# Single-residue changes in a minibinder against Archease

The target is Archease.

Target sequence: MPYEYIEHTADLGFRVYGETLKELFESAIEAVMESMVERKGSSEKKEMEYSDIADTYEDLLVDLLSEIIFQVEVENKVFVDWNVEINDKRIDAQLVYEEFDPRIHNLKLEIKSVTYHNLKIRKEGKYYIAEIVCDI

Starting binder sequence: QRYRFEGPLSARDIIRILRWARDEASPEEREEVFAGLKEYIEASDDARLRVWASHQLQNIMDYAEENQ

This is the structural model for those sequences.
């Protein structure tokens, strides 16, 4: 038998950084979007608002990224800019998007979910750091 | 049949239901929520929603198994 197919669960991992929680969350959005979609051009910008409250910053982060993935995979949005505000376990974000158009957007990767695997936001010196694992 | 989901659920609704199942539900309640949400998902006419929601559900089921 010259070869065999190996079944495995593929994961995608990011290490994201920020001097503030705002920056950390925005770095995470950037990582997810750059993994999922390549932009080759530009089109009409639209906006949506997002808000959430959770007991932990880790839950806020998973909630946000899960919504981003939903909007990309289900609603055909391509996020191109974002402004996240975090106050006291409340997140408010303004998200700028283009409608997916295969003439200017290439799908790179489907992300199934953001997992809770070893998810911890920690502070090392002046940086917040998180390692995020996604199922693909 | 304690948990039956009717009417449209947003992504936020689904995430919140699964968060409650993770954090607040008893093991029995959790399994009932999983079953009800599976039924809701399978009934949806939106194939992309079914795929996305199924992945979120599986994510929480895997979490519950790992942390039983």
């Amino acid at each position: 038998m010259p070869y065999e197919y190996i079944e495995h669960t593929a994961d995608l991992g990011f290490r994201v950084y920020g001097e503030t929680l705002k920056e950390l969350f925005e770095s995470a959005i950037e990582a997810v979007m750059e993994s999922m979609v390549e932009r080759k051009g530009s089109s009409e910008k639209k906006e949506m608002e997002y808000s959430d409250i959770a007991d932990t910053y880790e839950d806020l982060l998973v909630d946000l990224l899960s919504e981003i993935i939903f909007q990309v995979e289900v609603e055909n949005k391509v996020f191109v800019d974002w402004n996240v505000e975090i106050n006291d376990k409340r997140i408010d974000a303004q998200l700028v998007y283009e409608e997916f158009d295969p003439r200017i957007h290439n799908l790179k990767l489907e992300i199934k979910s953001v997992t809770y695997h070893n998810l911890k936001i920690r502070k090392e010196g002046k940086y917040y750091i998180a390692e995020i694992v996604c199922d693909i | 049949q304690r948990y039956r989901f009717e009417g449209p659920l947003s992504a936020r609704d689904i995430i919140r239901i699964l968060r409650w199942a993770r954090d607040e539900a008893s093991p029995e309640e959790r399994e009932e929520v999983f079953a009800g949400l599976k039924e809701y998902i399978e009934a949806s006419d939106d194939a992309r929603l079914r795929v996305w929601a199924s992945h979120q559900l599986q994510n929480i089921m895997d979490y519950a198994e790992e942390n039983q």

All structures and effects described here are computed predictions, and no binding was measured.

(1) In the binder's third helix, p.Leu49Gln likely leaves complex formation about as favorable as in the starting design. Leucine and glutamine alike only graze target Phe70 and Val74, which suggests that little depends on a hydrophobic side chain here. The starting design remains the best design so far.

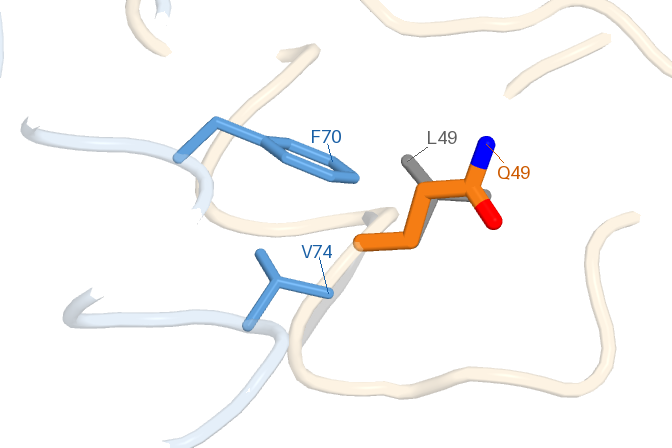
Binder p.Leu49Gln beside target Phe70 and Val74, with the old side chain gray, the new one orange and target residues blue. Each close-up shows one of several predicted models, with close polar atoms joined by dashes; the description keeps to bonds found in a majority of the models.

(2) Variant p.Trp52Tyr, also in helix 3, is predicted to be strongly affinity-lowering. Binder Trp52 rests on a hydrophobic patch formed by target Ile69, Phe70 and Val74, whereas the smaller tyrosine lies against target Ser66. The binder shifts: its Ala11 leaves target Phe70, and its Arg16 loses a salt bridge to target Asp52. New contacts, including those of binder Arg48 with target Glu67 and Phe70, apparently do not compensate. Tryptophan is retained.

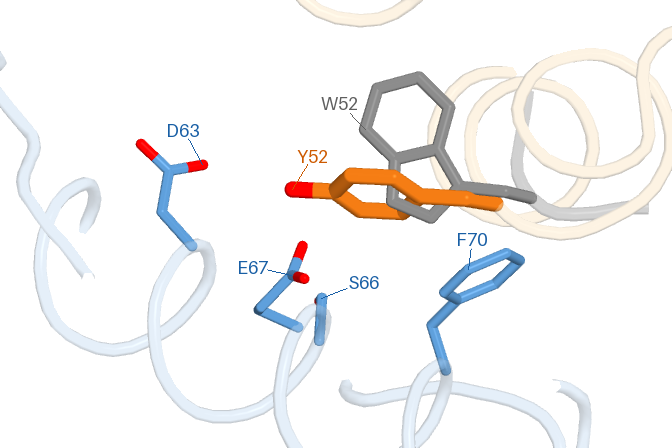
Superposed binders at p.Trp52Tyr, with target Asp63, Ser66, Glu67 and Phe70.

(3) In the modelled complex, p.Trp52Lys is a strongly affinity-reducing change and is dropped. Lysine gives up the hydrophobic patch to touch target Ser66 and pair with target Glu67. The binder again moves, losing the same Ala11 and Arg16 contacts. A salt bridge seems a poor substitute for a broad ring covering nonpolar surface.

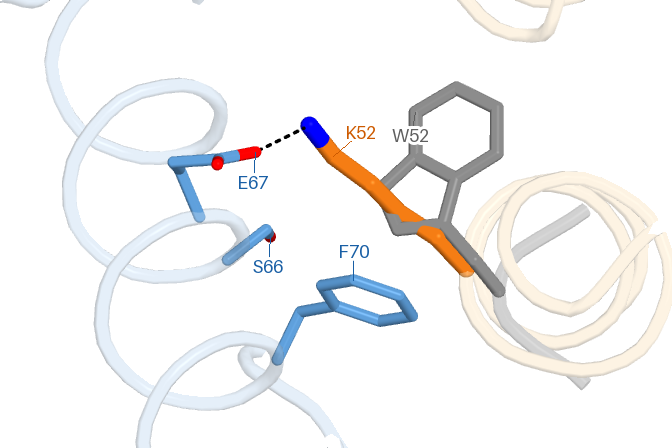
Superposed binders at p.Trp52Lys, with target Ser66, Glu67 and Phe70.

(4) Carrying p.Tyr63Ile, the binder is predicted to be greatly impaired in binding relative to the best design so far. Binder Tyr63, late in helix 3, lies against target Tyr116, while isoleucine finds no lasting contact. Packing also disappears between binder Asn59 and target Ser113, and between binder Ile60 and target Tyr116. The aromatic ring may hold this end of the helix against the target, and it stays.

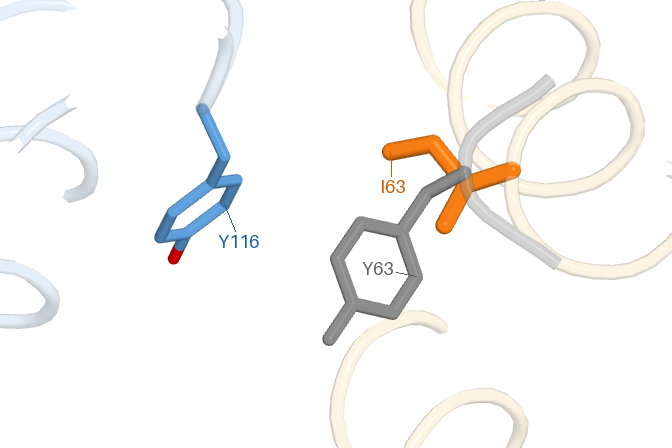
Binder p.Tyr63Ile with target Tyr116.

(5) Under p.Arg48His, in helix 3, the computed affinity moves downward. Both side chains contact target Val74, but histidine exchanges arginine's hydrogen bond to target Asn76 for one to the backbone of target Glu73. The loss may reflect histidine's shorter reach and largely neutral state. The change is not kept.

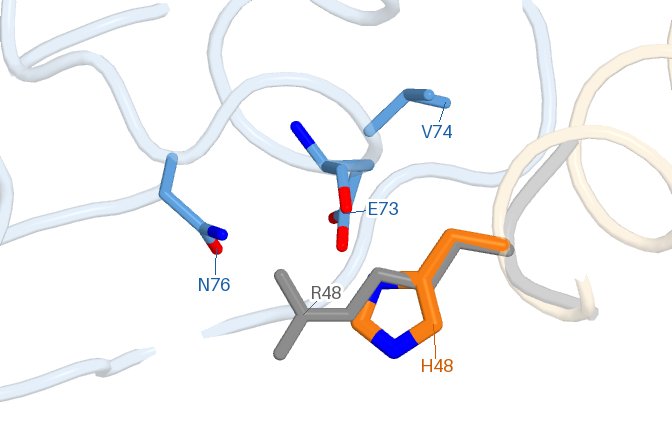
Binder p.Arg48His with target Glu73, Val74 and Asn76.

(6) Following p.Ile60Gln, the target is expected to be bound less well than by the best design so far. Binder Ile60, in helix 3, sits against target Tyr116, which the polar glutamine scarcely reaches. Binder Trp52 gains a hydrogen bond to the backbone of target Ser66, but binder Gln56 loses its bond to the backbone of target Lys112, and binder Asn59 its packing with target Ser113. Weaker nonpolar contact at Tyr116 is a plausible cause, and isoleucine stays.

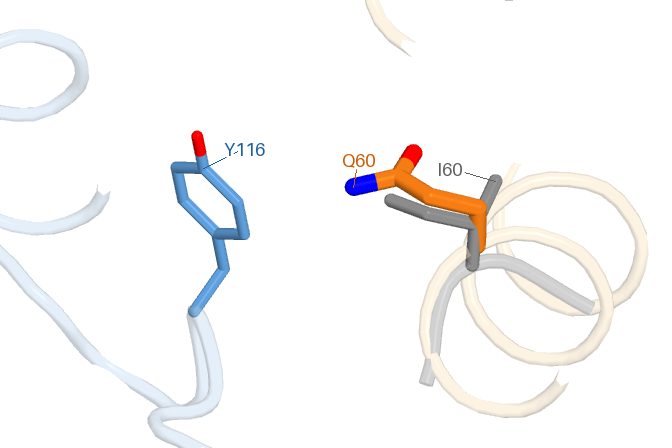
Binder p.Ile60Gln with target Tyr116.

(7) The change p.His55Asp likely disfavors complex formation and is set aside. Either residue at this helix 3 position lies against target Lys112, so the contacts do not explain the difference. A negative charge near target Glu110 is one possible cost.

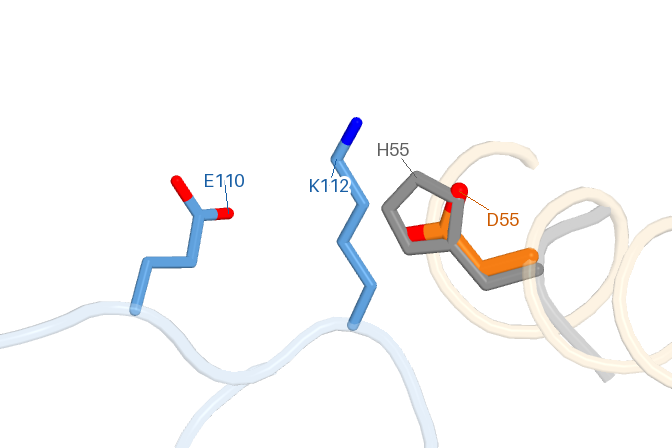
Binder p.His55Asp with target Glu110 and Lys112.

(8) Variant p.Trp52Gln is modelled as strongly affinity-lowering and is discarded. Glutamine hydrogen-bonds to the backbone of target Ser66 but leaves the hydrophobic patch, and the binder slips, losing the same contacts as in candidates 2 and 3. Aromatic, charged and neutral polar replacements all fare alike, suggesting that tryptophan's large nonpolar face sets the binder's position.

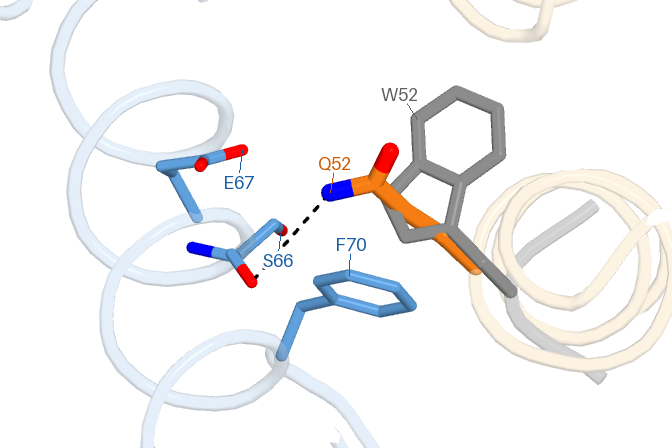
Superposed binders at p.Trp52Gln, with target Ser66, Glu67 and Phe70.

(9) For the binder in complex with the target, p.Ala11Leu is predicted to be a strongly affinity-reducing change. Binder Ala11, in helix 1, places its methyl group against target Phe70. With leucine, the binder cannot be placed reliably, so its contacts are unknown. The site probably lacks room for the larger side chain, and alanine is retained.

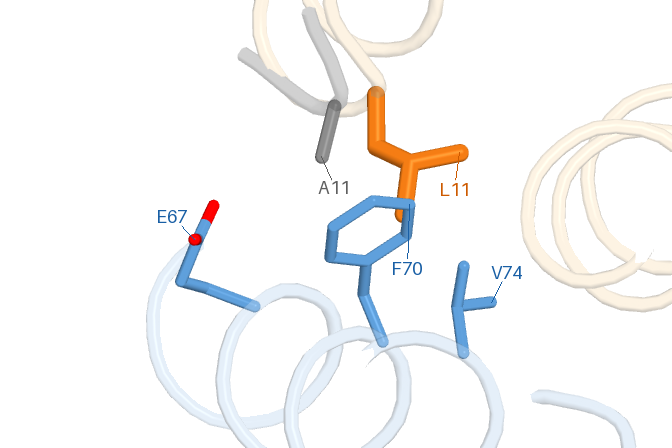
Binder p.Ala11Leu overlaid on the earlier complex, with target Glu67, Phe70 and Val74.

(10) Carrying p.Arg12Gln in helix 1, the binder is greatly improved in predicted binding, and this candidate becomes the best design so far. Glutamine keeps the hydrogen bond to the backbone of target Ser51 and gives up the salt bridge to target Asp52, so the charge appears dispensable. Binder Trp52 gains a hydrogen bond to the backbone of target Ser66. That bond also appears in the poorer candidate 6, so the contacts do not fully explain the gain.

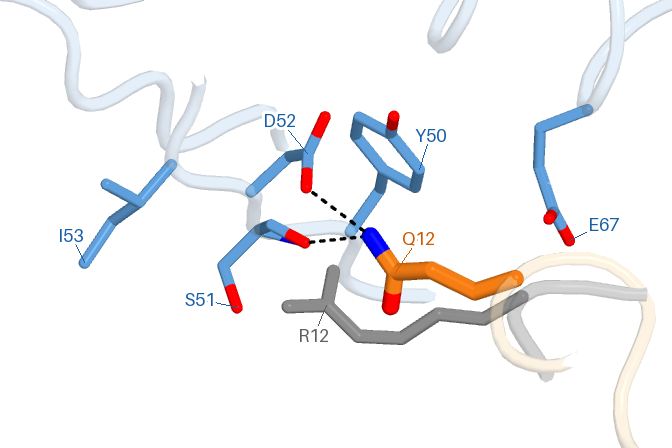
Binder p.Arg12Gln with target Tyr50, Ser51, Asp52, Ile53 and Glu67.

(11) Under p.Leu49Tyr, the predicted affinity hardly moves. Tyrosine settles against target Phe70, whereas leucine only brushes that residue and target Val74. Together with candidate 1, this suggests a tolerant position where added contact brings no clear benefit. Leucine stays.

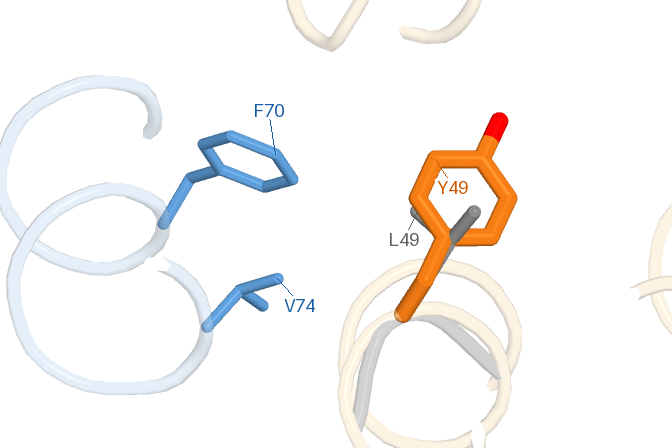
Binder p.Leu49Tyr with target Phe70 and Val74.

(12) Following p.Ile14Leu, in helix 1, the target is expected to be bound far worse than by the best design so far. Neither residue contacts it consistently. Binder Arg22 gains packing with target Tyr116, while binder Trp52 loses its bond to the backbone of target Ser66. Direct contacts offer no explanation, although side-chain branching could affect how the binder's helices fit together. Isoleucine is retained.

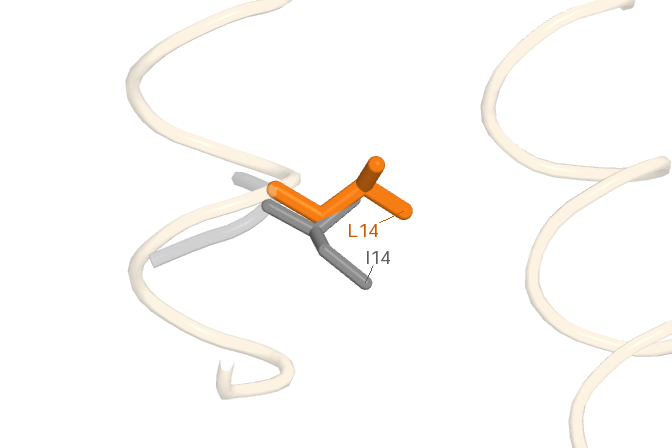
The binder at p.Ile14Leu, with no target residue near enough to draw.

(13) The change p.Ala64Val likely favors complex formation and joins p.Arg12Gln in the best design so far. Neither side chain, late in helix 3, holds a contact with the target, leaving the gain unexplained. An indirect effect through packing within the binder is possible.

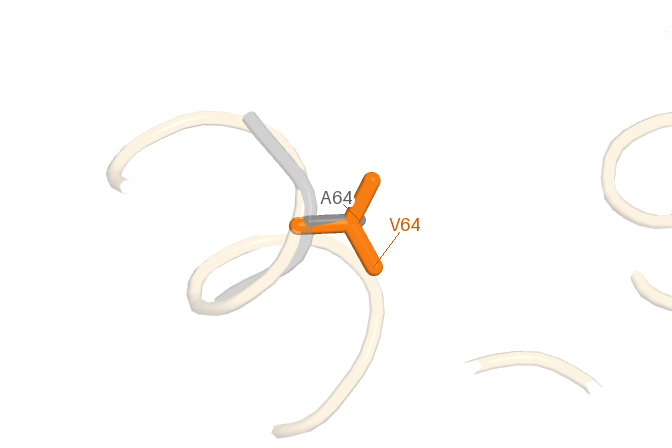
The binder at p.Ala64Val, with no target residue near enough to draw.

(14) Variant p.Arg48Lys is predicted to be roughly affinity-preserving. In the best design so far, binder Arg48 touches target Val74 and hydrogen-bonds to the backbone of target Glu73. Lysine keeps the Val74 contact and bonds to target Asn76 instead. Either long, positive side chain seems adequate, and arginine remains.

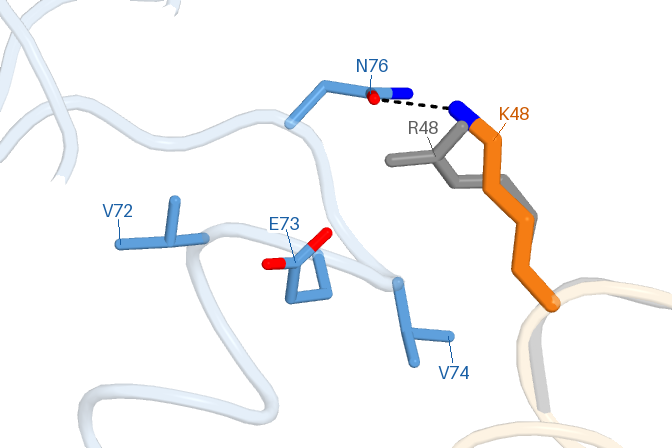
Binder p.Arg48Lys with target Val72, Glu73, Val74 and Asn76.

(15) In the computed complex, p.Asn59Phe is a strongly affinity-reducing change and is rejected. From helix 3, binder Asn59 meets a target strand, touching Ser113 and hydrogen-bonding to the backbone of Val114. Phenylalanine instead lies against target Thr115 and Tyr116. Binder Arg22 gains a hydrogen bond to target Tyr116, and binder Trp52 loses its bond to target Ser66. The strand's backbone probably needs a polar partner, which a phenyl ring cannot supply.

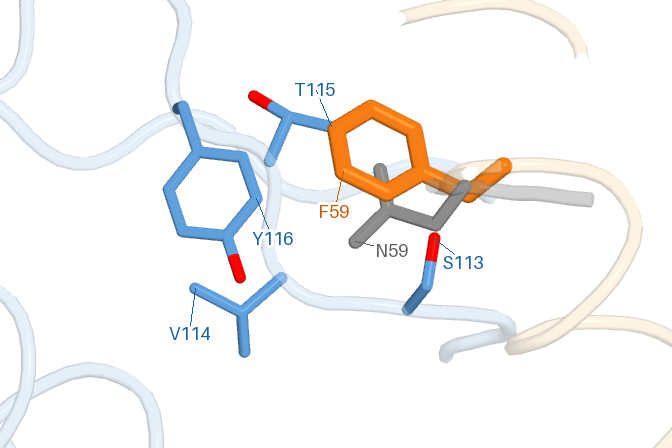
Binder p.Asn59Phe with target Ser113, Val114, Thr115 and Tyr116.

(16) Carrying p.Arg48Tyr, the binder is impaired in predicted binding relative to the best design so far. Tyrosine still touches target Val74 but lacks the bond to the backbone of target Glu73, and binder Ile15 comes away from target Ser66. With histidine also poorer and lysine tolerated, the position appears to prefer a flexible cation to a ring. Arginine stays.

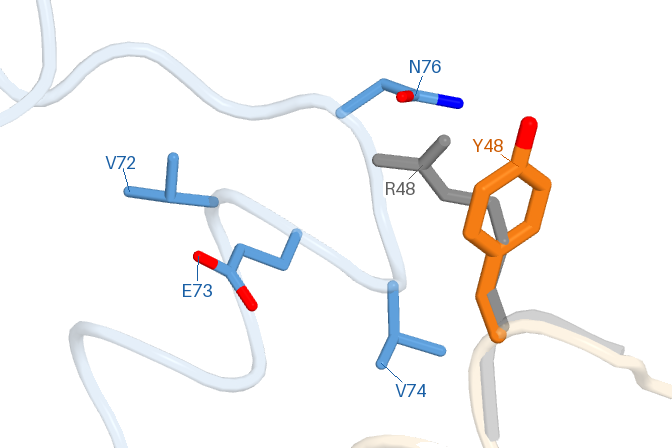
Binder p.Arg48Tyr with target Val72, Glu73, Val74 and Asn76.

(17) Under p.Arg19Leu, the modelled affinity moves sharply downward. Binder Arg19, in helix 1, forms salt bridges with target Asp59 and Asp63 and a hydrogen bond to target Tyr116. Leucine can make neither kind of interaction, and no dependable arrangement of the complex emerges. Charge pairing here probably helps anchor the binder, and the change is dropped.

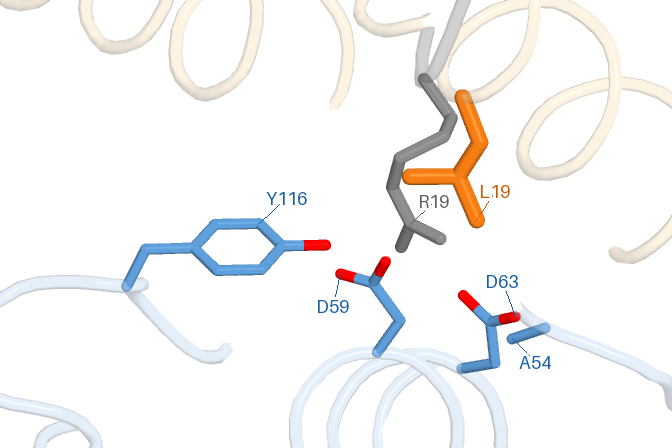
Binder p.Arg19Leu overlaid on the earlier complex, with target Ala54, Asp59, Asp63 and Tyr116.

(18) Following p.Arg19Lys, the target is expected to be bound about as well as by the best design so far. Lysine keeps the salt bridge to target Asp63 but not the contacts with target Asp59 and Tyr116, and binder Ile15 loses contact with target Ser66. Set beside candidate 17, this suggests that positive charge matters more than arginine's full network. Arginine is carried forward.

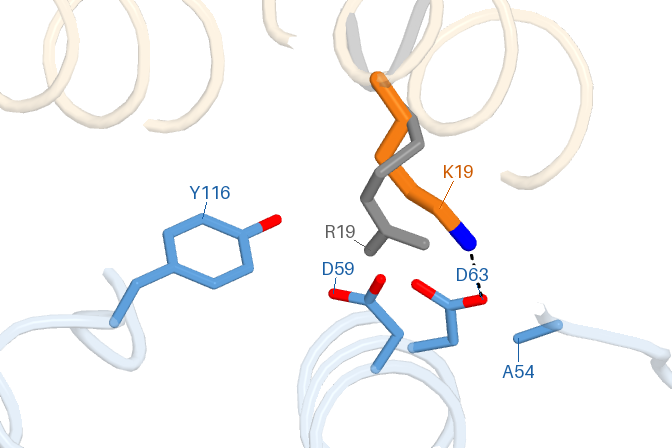
Binder p.Arg19Lys with target Ala54, Asp59, Asp63 and Tyr116.

(19) The change p.His55Ser likely favors complex formation and is adopted. Serine stays against target Lys112 and adds a hydrogen bond to target Ser113. Other contacts adjust: binder Ile15 now touches target Asp63 and binder Arg48 rests on target Glu73, while binder Trp52 leaves target Val74 and binder Gln56 loses its bond to the backbone of target Lys112. Since aspartate fares worse than histidine, a small, neutral hydrogen-bonding group may suit this strand.

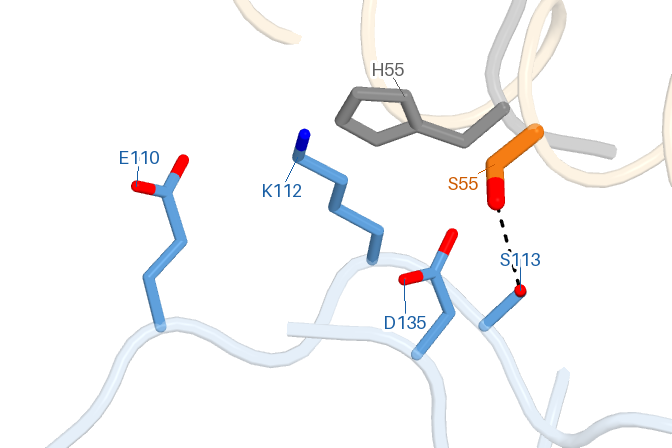
Binder p.His55Ser with target Glu110, Lys112, Ser113 and Asp135.

The best design overall combines p.Arg12Gln, p.His55Ser and p.Ala64Val. It is predicted to bind far better than the starting design, and its interface is modelled with confidence.

Final binder sequence: QRYRFEGPLSAQDIIRILRWARDEASPEEREEVFAGLKEYIEASDDARLRVWASSQLQNIMDYVEENQ

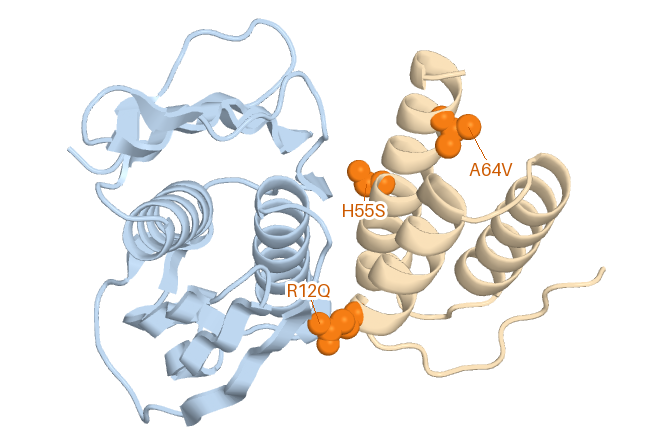
The final complex, with the target pale blue, the binder pale orange and the changed side chains Gln12, Ser55 and Val64 as orange spheres.

The predictions favor an interface carried by binder helices 1 and 3. Around target Phe70, they call for a large tryptophan at binder position 52 and a small alanine at 11. They favor arginine or lysine at binder position 19, facing target Asp63, and at 48, beside target Glu73 and Val74. Neutral hydrogen-bonding side chains suit the target's strands, as with binder Gln12, Ser55 and Asn59, while binder Ile60 and Tyr63 supply nonpolar and aromatic packing against target Tyr116. Away from the interface, binder Ile14 and Val64 are preferred, and at its edge position 49 tolerates variation. Within the binder, the predictions argue against replacing Trp52, enlarging Ala11, removing the charge at 19 or 48, placing an acid at 55 or a hydrophobic ring at 59, and weakening the packing at 60 or 63.